The target is a membrane protein from Marinomonas ushuaiensis, shown here as a sequence that may be only one domain of it.

Target: MEVKRFDSAEPYDAKGHFNMSAMRLQGKGVTNLEDYWVGFSTFLPGGGADKASAPTGKVYVVLKGEMTVTSSDGEVILGQYDSCYLPPNTERSIENKTNNPVQMLVISPN

Starting antibody Fv, with heavy-chain residues marked H:, light-chain residues marked L:, and each chain numbered sequentially: VH: QVQLQQSGAELVKPGASVKLSCTPSGFTYSNYFVQWVKQRPEQGLEWIGRIVPKFGKTKYDPKFQGKATITADTSSNTAYLQLSSLTSEDTAVYYCASAEPGDDSDYYFEYWGQGTTVTVSS VL: DIEMTQSPSSLGVSVGEKVTMSCKSSQNSDKFFGAGLFLAWYQQKPGQSPKLLIYWISKRHSGVPDRFTGTGSGTDFTLTISSVKAEDLAVYYCQQGGGGSFTFGAGTKLELK

Computed backbone of the complex, before any changes:
Amino acid sequence: MEVKRFDSAEPYDAKGHFNMSAMRLQGKGVTNLEDYWVGFSTFLPGGGADKASAPTGKVYVVLKGEMTVTSSDGEVILGQYDSCYLPPNTERSIENKTNNPVQMLVISPN
Amino acid sequence: QVQLQQSGAELVKPGASVKLSCTPSGFTYSNYFVQWVKQRPEQGLEWIGRIVPKFGKTKYDPKFQGKATITADTSSNTAYLQLSSLTSEDTAVYYCASAEPGDDSDYYFEYWGQGTTVTVSS
Amino acid sequence: DIEMTQSPSSLGVSVGEKVTMSCKSSQNSDKFFGAGLFLAWYQQKPGQSPKLLIYWISKRHSGVPDRFTGTGSGTDFTLTISSVKAEDLAVYYCQQGGGGSFTFGAGTKLELK
Repeated sequence: MEVKRFDSAEPYDAKGHFNMSAMRLQGKGVTNLEDYWVGFSTFLPGGGADKASAPTGKVYVVLKGEMTVTSSDGEVILGQYDSCYLPPNTERSIENKTNNPVQMLVISPN
Repeated sequence: QVQLQQSGAELVKPGASVKLSCTPSGFTYSNYFVQWVKQRPEQGLEWIGRIVPKFGKTKYDPKFQGKATITADTSSNTAYLQLSSLTSEDTAVYYCASAEPGDDSDYYFEYWGQGTTVTVSS
Repeated sequence: DIEMTQSPSSLGVSVGEKVTMSCKSSQNSDKFFGAGLFLAWYQQKPGQSPKLLIYWISKRHSGVPDRFTGTGSGTDFTLTISSVKAEDLAVYYCQQGGGGSFTFGAGTKLELK
């Protein structure tokens, strides 16, 4: 069993993201988990990620607030505990269009 | 701008050990990997392993387990590659390489050090 | 345990010619949630460190000229130089990544006539 304490996680800015912070909770050299990683992202009002695609699929799980996700399939607003799956190579943008912070998990294979 | 400064060339005898260094600077984010890559004369590139200097976590290609030991100094973020029980097969240029951390940006080698030549000679 | 096979091992060309080189993986990268293959191309000029050209199969790194194009899917990948210049004399390596492990091809040496 390998535990990561949230208070020991160190935030960083991710390329293509703005007005937000990201932390690694599991995987990617933070723990020994190698098949996927779990990130914790906090978006300030107006924060988000630029339109981009990636070779890995992503799962977003909103923990607090409301996050707008836009893709070729349209636009959706994810509220608390809503989740979405973005298949590999899906072009998407995300934005916190509210006046409250958004907290969201990001889960991705390596 | 990101730079990876490597230690100077080494001329060593068979059976000895050597420790190479790689000192990163200019990264925007602190949780970058430092990768080690071997290039023998007239041969291609071989990944040895990597470390996250901030966290000390390592991973090795199985071919280099027992040959290579990767460490880091957390105060300077200098990464080290130690090669043990040197043979002529270890004569190569050794690179360190890295990328800015991201969701999908650290699966390729964006920045490279200048390389350190190790020559194992009797 | 993915092997990367590059062909040809060397290639002689004239300035202005179109060049195509191949990189083939021994297997698809199957990842949790159907991940894709992280494939990159590097250029290494004589006496220099490798330089990133292409990442994620087809994305040009900053400052890489438009004449360099990466394509491919599945296990078959291609680097194309649309019109070779004298400064393109180098060895070109493909590399797969993912899961924190990396494999390089043996390289394709581009020689100008």

The structures and the outcomes were both computed, not measured: each change in binding reflects how a structure prediction model rated that variant's interface, and whether any of these designs really binds is unknown.

Given H:F55Y, L:G34S and L:G36P, the model expected binding that was essentially unaltered, so the starting design remained the running best. H:Phe55, in the second heavy-chain loop, lay against the target's Val30, and H:Tyr55 kept that contact. In the first light-chain loop, L:Gly36 had shared a backbone hydrogen bond with the target's Pro55. L:Pro36 lost it, and L:Phe33 lost a backbone hydrogen bond to the target's Tyr85. L:Ser34 made no lasting contact. Why these losses cost so little is not clear from the contacts.

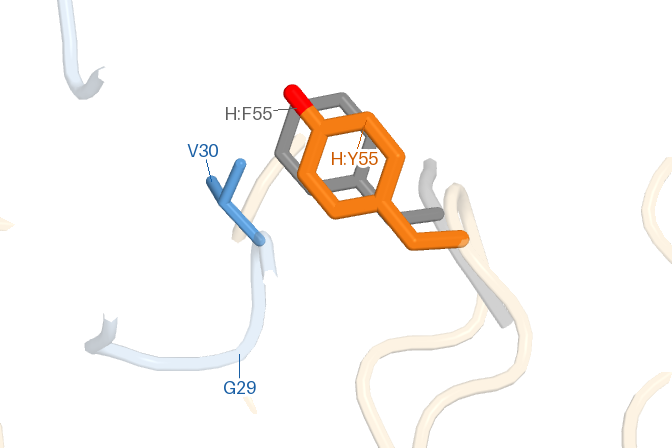
H:F55Y beside the target's Gly29 and Val30, with the old side chain in gray, the new one in orange and the target's residues in blue. In every panel, a dashed line is a polar contact in that particular model; the description keeps to bonds found in a majority of the models.

Evaluated next were L:F33A, L:F38Y and L:G99P. This binder was predicted to bind about as strongly as the running best, which stayed in place. L:Phe33 had rested on the target's Ile107 and Pro109; the much smaller L:Ala33 kept only a slight touch on Pro109. L:Tyr38 held the same contacts as L:Phe38, against the target's Pro55, Thr56 and Asn110. In the third light-chain loop, L:Pro99 gained contact with Asn110, and H:Asp104 newly met Pro55. Those gains may have offset the lost bulk at L:33, but the three replacements were not separated.

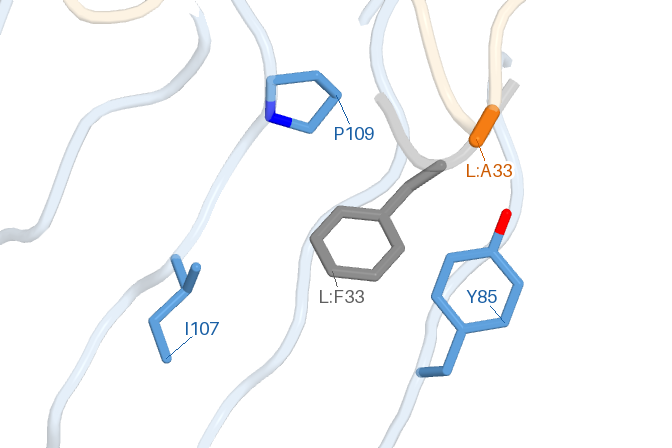
L:F33A near the target's Tyr85, Ile107 and Pro109.

H:Y29R with H:S30K was predicted to impair binding, and by a large margin; the starting design was still the running best. Both positions sit in the first heavy-chain loop. H:Tyr29 had covered the target's Tyr12 and Asp13, while H:Ser30 had only grazed Glu10. With both residues replaced, the model could not place this part of the complex reliably, so no new contacts can be trusted. Charge alone would not have predicted this, since Asp13 and Glu10 are acidic and the newcomers basic. Loss of the aromatic ring at H:29 is a plausible contributor, though the pair was tested together.

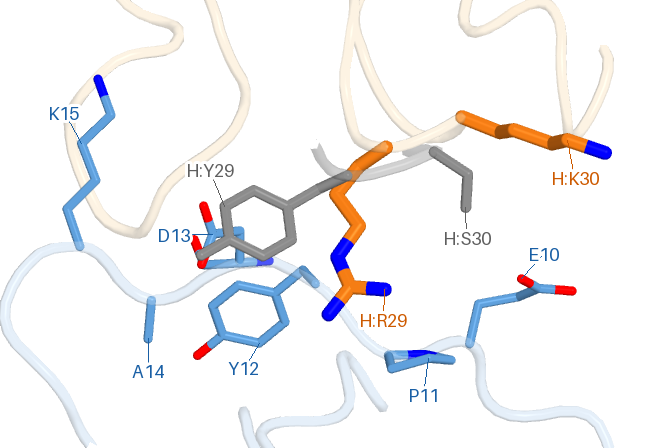
H:Y29R and H:S30K near the target's Glu10, Pro11, Tyr12, Asp13, Ala14 and Lys15.

Given H:A99V and H:S105D, the model expected binding that was stronger, and both replacements were carried forward in a new running best. Both lie in the third heavy-chain loop. H:Ser105 had made no lasting contact with the target, whereas H:Asp105 formed a salt bridge with the target's Lys15. Opposite charges meeting there probably helped. H:Val99, like the alanine before it, did not reach the target. Elsewhere, H:Asn31 gained contact with Glu10 and Val30, and H:Phe55 with Glu10, while H:Tyr107 drew away from Lys28.

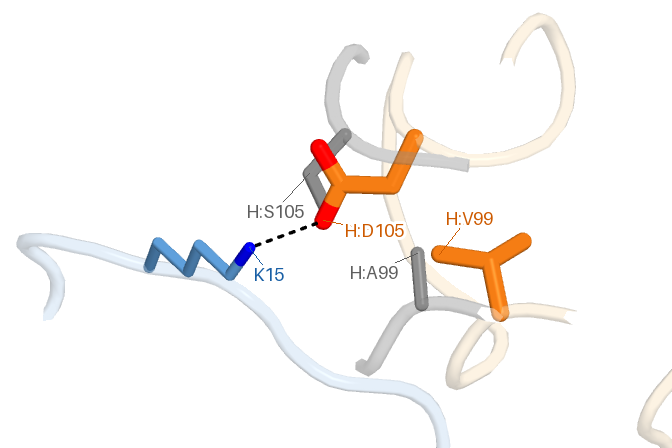
H:S105D and H:A99V, with the target's Lys15.

Evaluated on that background were H:K54D and H:F55V. This binder was predicted to bind about as strongly as the running best, and neither replacement was kept. H:Lys54 had formed a salt bridge with the target's Glu10; H:Asp54 instead placed a like charge beside it. H:Val55 kept the contact with Val30 but lost the one with Glu10. H:Tyr29 also gave up its contacts with Pro11, Tyr12 and Asp13. Against these losses, H:Asn31 gained a side-chain hydrogen bond to the backbone of Glu10 and a backbone hydrogen bond to Arg24, which may have made up the difference.

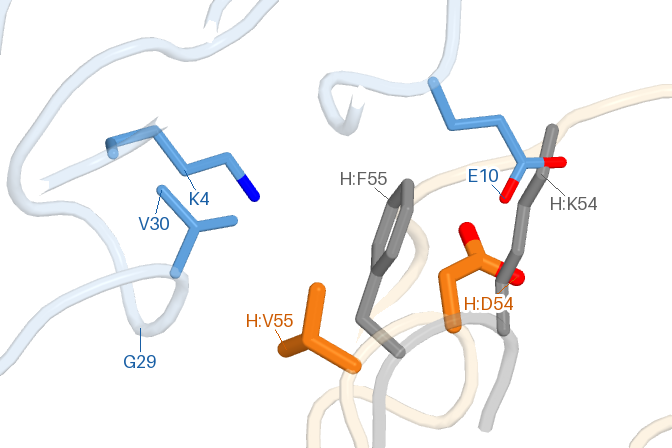
H:F55V and H:K54D near the target's Lys4, Glu10, Gly29 and Val30, with the old binder laid onto the new pose.

H:V52D with H:Y107S was predicted to impair binding, so the running best did not change. H:Val52, in the second heavy-chain loop, had sat against the target's Gly29, and H:Asp52 made no lasting contact. H:Tyr107, in the third, had both covered the target's Asn110 and hydrogen-bonded to it; H:Ser107 did neither. The serine was probably too short to replace the tyrosine. L:Lys31 moved in on Pro109 and Asn110, but H:Tyr29 lost Pro11 and Tyr12, and H:Ser30 lost a hydrogen bond to Glu10. The two replacements cannot be ranked against each other.

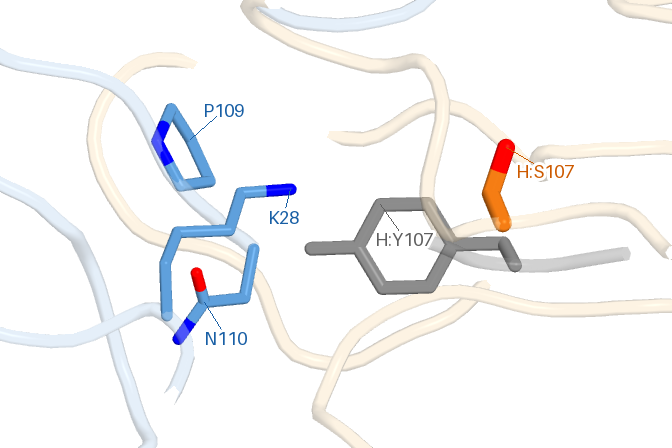
H:Y107S near the target's Lys28, Pro109 and Asn110.

Given H:Y29H and H:G102V, the model expected binding that was greatly diminished, and the running best stood. H:Tyr29 had contacted the target's Pro11, Tyr12 and Asp13. H:Gly102, in the third heavy-chain loop, had made backbone hydrogen bonds to Arg24 and Lys28. Neither replacement could be placed with confidence. At H:102, a branched side chain took the place of a bare hydrogen, and that added bulk may have disturbed the close backbone pairing. The histidine's share of the loss is unknown.

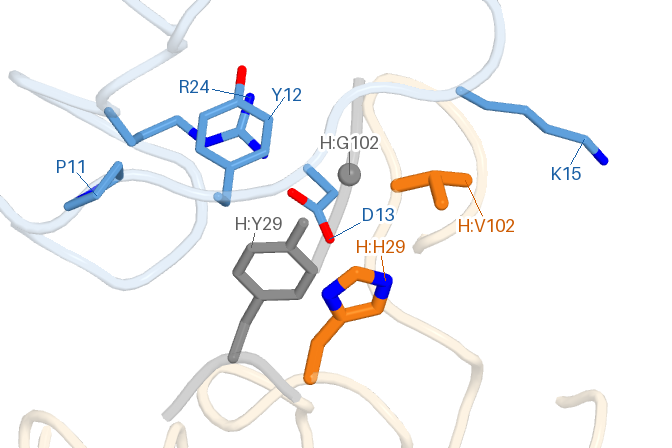
H:G102V and H:Y29H near the target's Pro11, Tyr12, Asp13, Lys15 and Arg24.

Evaluated next were H:N31M and H:G102I. This binder was predicted to bind far more weakly than the running best, which was retained. H:Asn31 had touched the target's Glu10 and Val30, and H:Gly102 had again supplied backbone hydrogen bonds to Arg24 and Lys28. Once more the model gave no dependable placement for the replaced residues. Isoleucine, like valine, adds bulk at H:102, which would fit the poor result, but H:Met31 changed at the same time and its effect cannot be separated.

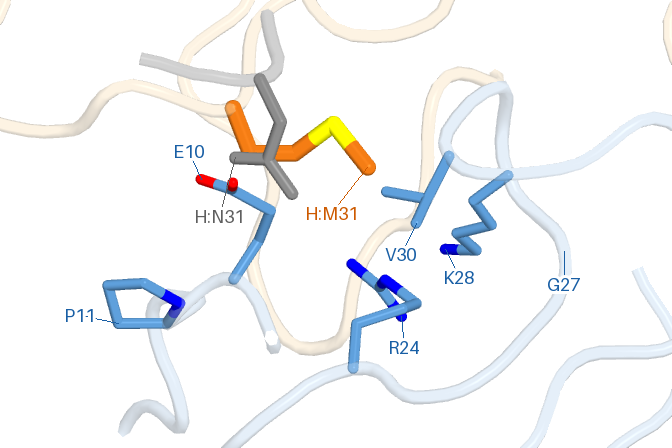
H:N31M, laid onto the earlier design's pose, near the target's Glu10, Pro11, Arg24, Gly27, Lys28 and Val30.

H:K57N with L:S101T was predicted to strengthen binding, and the pair was carried forward into a new running best. H:Lys57, in the second heavy-chain loop, had reached widely, with a salt bridge to the target's Glu2 and contacts with Gly29, Thr31 and Asn32. H:Asn57 kept only Gly29. L:Thr101, like the serine before it, made no lasting contact. The local contacts therefore do not explain the predicted gain. Other parts of the interface did tighten: H:Asp106 added a salt bridge with Arg24, and L:Gly34 and L:Gly99 formed backbone hydrogen bonds with Gly57 and Asn110.

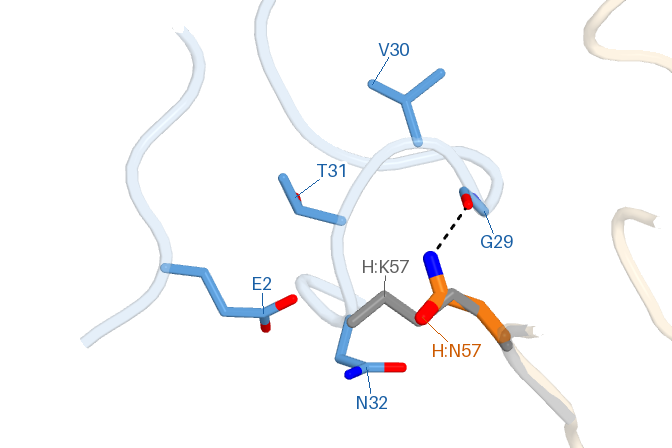
H:K57N near the target's Glu2, Gly29, Val30, Thr31 and Asn32.

Given H:F55Y and H:E100D, the model expected binding that was diminished, and the running best was unchanged. H:Tyr55 still lay on the target's Val30 but lost the contact H:Phe55 had made with Glu10. H:Asp100, in the third heavy-chain loop, made no lasting contact, as was true of the glutamate. H:Asn31 lost Val30 while gaining a hydrogen bond to the backbone of Pro11, and H:Asp103 gained a salt bridge with Arg24. The reduced contact at H:55 may have contributed, but the evidence is thin, because the same tyrosine had made little difference in the starting design.

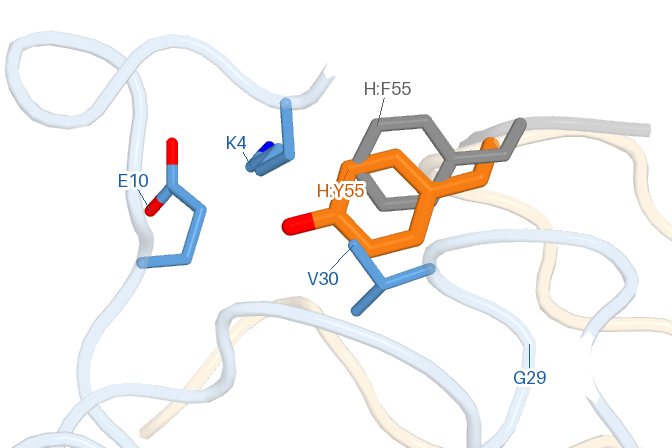
H:F55Y near the target's Lys4, Glu10, Gly29 and Val30.

Evaluated together were H:G102Y and H:D106Q. This binder was predicted to bind far more weakly than the running best, so neither was kept. H:Gly102 had held its backbone hydrogen bonds to the target's Arg24 and Lys28, and H:Asp106 had formed salt bridges with the same two residues. Neither new side chain could be placed reliably. Glutamine is neutral and cannot form a salt bridge with those basic residues, a likely part of the loss, though the large tyrosine at H:102 may have mattered as much.

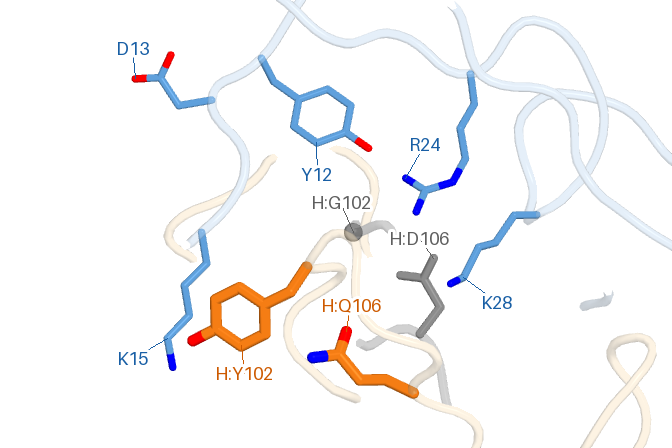
H:G102Y and H:D106Q near the target's Tyr12, Asp13, Lys15, Arg24 and Lys28.

H:P101E with L:F33Y and L:F38V was predicted to impair binding severely, and the running best held. H:Pro101 had shared a backbone hydrogen bond with the target's Asp13; H:Glu101 lost it and only skimmed Tyr12, Asp13 and Arg24. L:Tyr33 kept Pro109 but gave up Val59 and Ser108, and L:Val38 kept Pro55 but gave up Thr56. H:Asn31 also lost its contacts with Glu10 and Val30. An acidic side chain close to Asp13 was probably unwelcome, though the trio does not show which replacement did most harm.

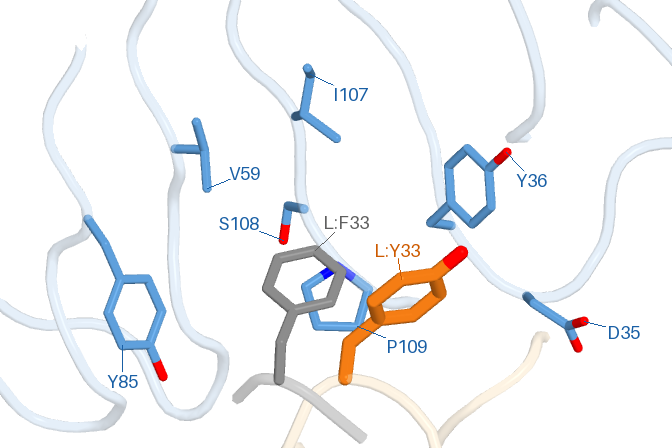
L:F33Y near the target's Asp35, Tyr36, Val59, Tyr85, Ile107, Ser108 and Pro109.

Given H:S30T, L:G34R and L:G36D, the model expected binding that was diminished, and the running best remained. H:Thr30 preserved the hydrogen bond to the target's Glu10, as its hydroxyl would allow. L:Arg34 gained contacts with Thr56 and Asn110, including a hydrogen bond to the backbone of Asn110, but the backbone hydrogen bond L:Gly34 had shared with Gly57 was gone. L:Asp36 lost the light touch L:Gly36 had on Pro55 and Thr56. H:Asn31 moved off Val30 and L:Ala35 off Pro109. The new arginine contacts evidently did not make up for the losses, in the model's view.

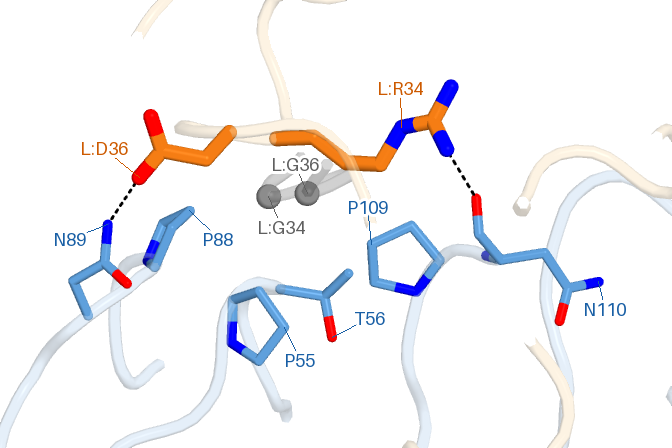
L:G34R and L:G36D near the target's Pro55, Thr56, Pro88, Asn89, Pro109 and Asn110, with the old binder laid onto the new pose.

Evaluated next were H:N31G, H:E100D and L:F38Y. This binder was predicted to bind more strongly than the running best, and all three replacements were carried forward. H:Gly31 kept little of the contact H:Asn31 had made with the target's Glu10 and Val30. H:Tyr29, however, shifted onto Glu10 and Arg24, and H:Ser30 added a backbone hydrogen bond to Glu10. H:Asp100 now lay against Lys15. L:Tyr38 kept Pro55 and Thr56 and gained a hydrogen bond to Thr56, which its hydroxyl makes possible and which may have helped. The credit cannot be divided among the three.

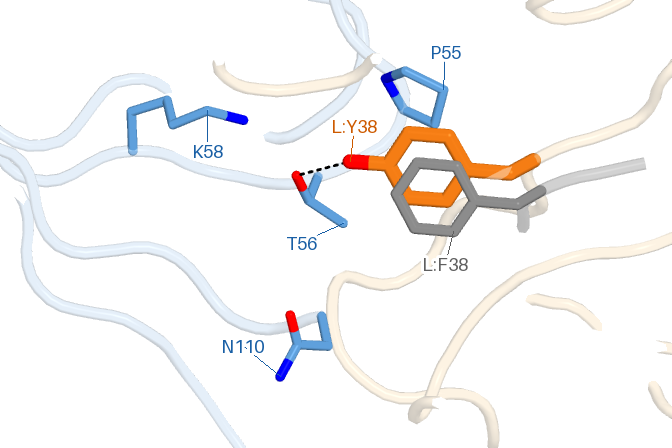
L:F38Y near the target's Pro55, Thr56, Lys58 and Asn110.

H:F33I with H:D104E was predicted to impair binding by a large margin, leaving the running best as it was. H:Phe33, in the first heavy-chain loop, had covered the target's Lys28; H:Ile33 hardly met it. H:Asp104, in the third, had touched Ala54, hydrogen-bonded to Thr56 and formed a salt bridge with Lys58. H:Glu104 kept the charge but lost all of that, coming only marginally near Lys28 and Lys58. The longer side chain probably fitted this spot poorly. H:Pro101 also lost its backbone hydrogen bond with Lys15.

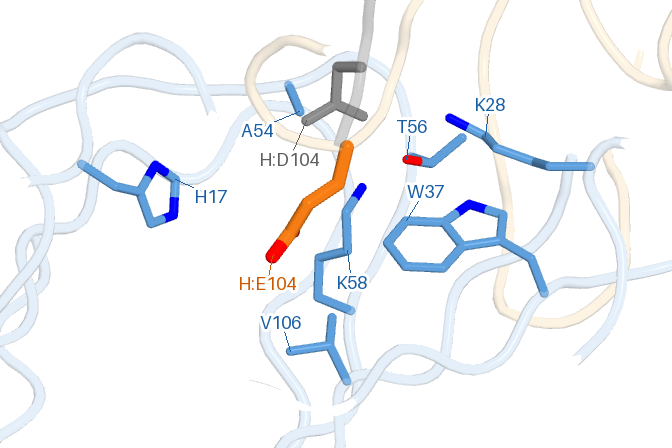
H:D104E near the target's His17, Lys28, Trp37, Ala54, Thr56, Lys58 and Val106.

Given H:F33Y and H:D104V, the model expected binding that was greatly diminished, so the running best survived. H:Tyr33 kept its place on the target's Lys28 and added a hydrogen bond to that residue's backbone. H:Val104 lost the contacts with Ala54, Thr56 and Lys58, turning to Trp37 instead. H:Asp105 picked up a salt bridge with Lys58, but H:Asp100 and H:Pro101 lost Lys15, and H:Gly102 lost Arg24. Removing the charge at H:104 was the likelier source of harm, since the contacts at H:33 had held.

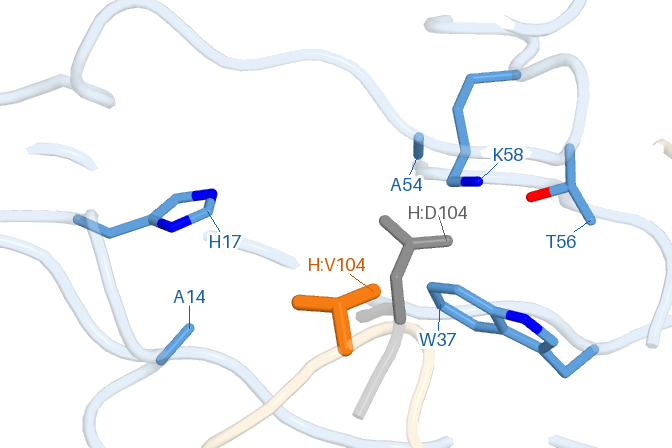
H:D104V near the target's Ala14, His17, Trp37, Ala54, Thr56 and Lys58.

Evaluated against the same design were H:Y29I and H:N57G. This binder was predicted to bind more weakly than the running best, and neither replacement was kept. H:Tyr29 had covered the target's Glu10, Tyr12 and Arg24, and H:Ile29 made no lasting contact. H:Gly57 only grazed Gly29 and lost the hydrogen bond H:Asn57 had made to Asn32, as a residue without a side chain must. H:Ser30 lost both hydrogen bonds to Glu10. Loss of the aromatic ring probably mattered, but so might the change at H:57.

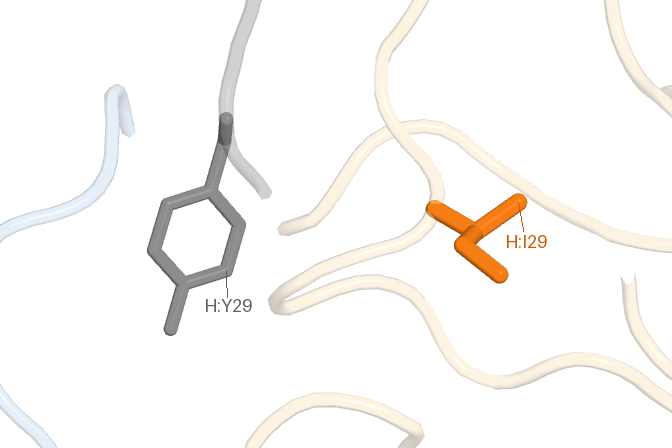
H:Y29I, with the old binder laid onto the new pose and no target residue close enough to be drawn.

The best design overall carried H:N31G, H:K57N, H:A99V, H:E100D, H:S105D, L:F38Y and L:S101T, and was predicted to bind far more strongly than the start.

Best design: VH: QVQLQQSGAELVKPGASVKLSCTPSGFTYSGYFVQWVKQRPEQGLEWIGRIVPKFGNTKYDPKFQGKATITADTSSNTAYLQLSSLTSEDTAVYYCASVDPGDDDDYYFEYWGQGTTVTVSS VL: DIEMTQSPSSLGVSVGEKVTMSCKSSQNSDKFFGAGLYLAWYQQKPGQSPKLLIYWISKRHSGVPDRFTGTGSGTDFTLTISSVKAEDLAVYYCQQGGGGTFTFGAGTKLELK

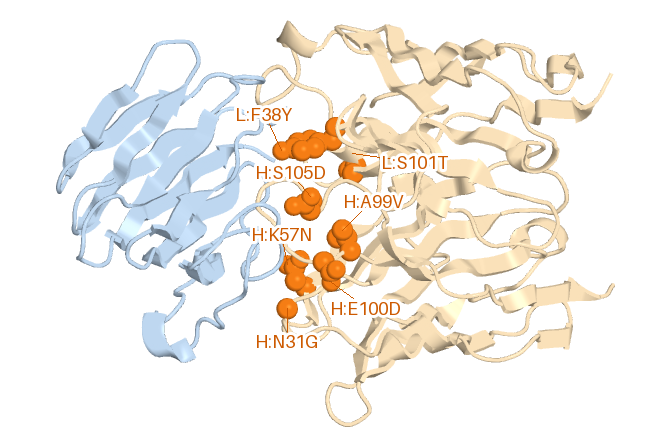
The whole complex, with the target in pale blue, the binder in pale orange and the side chains that differ from the start as orange spheres.

What this target wanted from a binder, as far as the predictions go, was a third heavy-chain loop rich in acid, facing its basic residues. Aspartate was favored at H:104, where both glutamate and valine accompanied large predicted losses, and at H:106, which faced Arg24 and Lys28. Aspartate at H:105, near Lys15, came with a predicted gain. Glycine was favored at H:102: valine, isoleucine and tyrosine all accompanied large predicted losses, though never alone. Proline at H:101 looked worth keeping, and an acid there worth avoiding.

In the first heavy-chain loop, the predictions favored tyrosine at H:29 over arginine, histidine or isoleucine, again always with a partner change. A small hydroxyl residue at H:30 could hydrogen-bond to Glu10, and glycine at H:31 was compatible with the best result. In the second, asparagine at H:57 reached Asn32 without a charge, and a hydrophobic residue at H:55 covered Val30, with tyrosine there giving mixed results. The salt bridge from H:Lys54 to Glu10 seemed dispensable when H:55 changed with it.

The light chain appeared more forgiving. Tyrosine at L:38 suited Pro55 and Thr56, while glycines at L:34 and L:36 allowed backbone contacts, although replacing them once cost little. The predictions advised most strongly against adding bulk at H:102 and against losing the aspartate at H:104.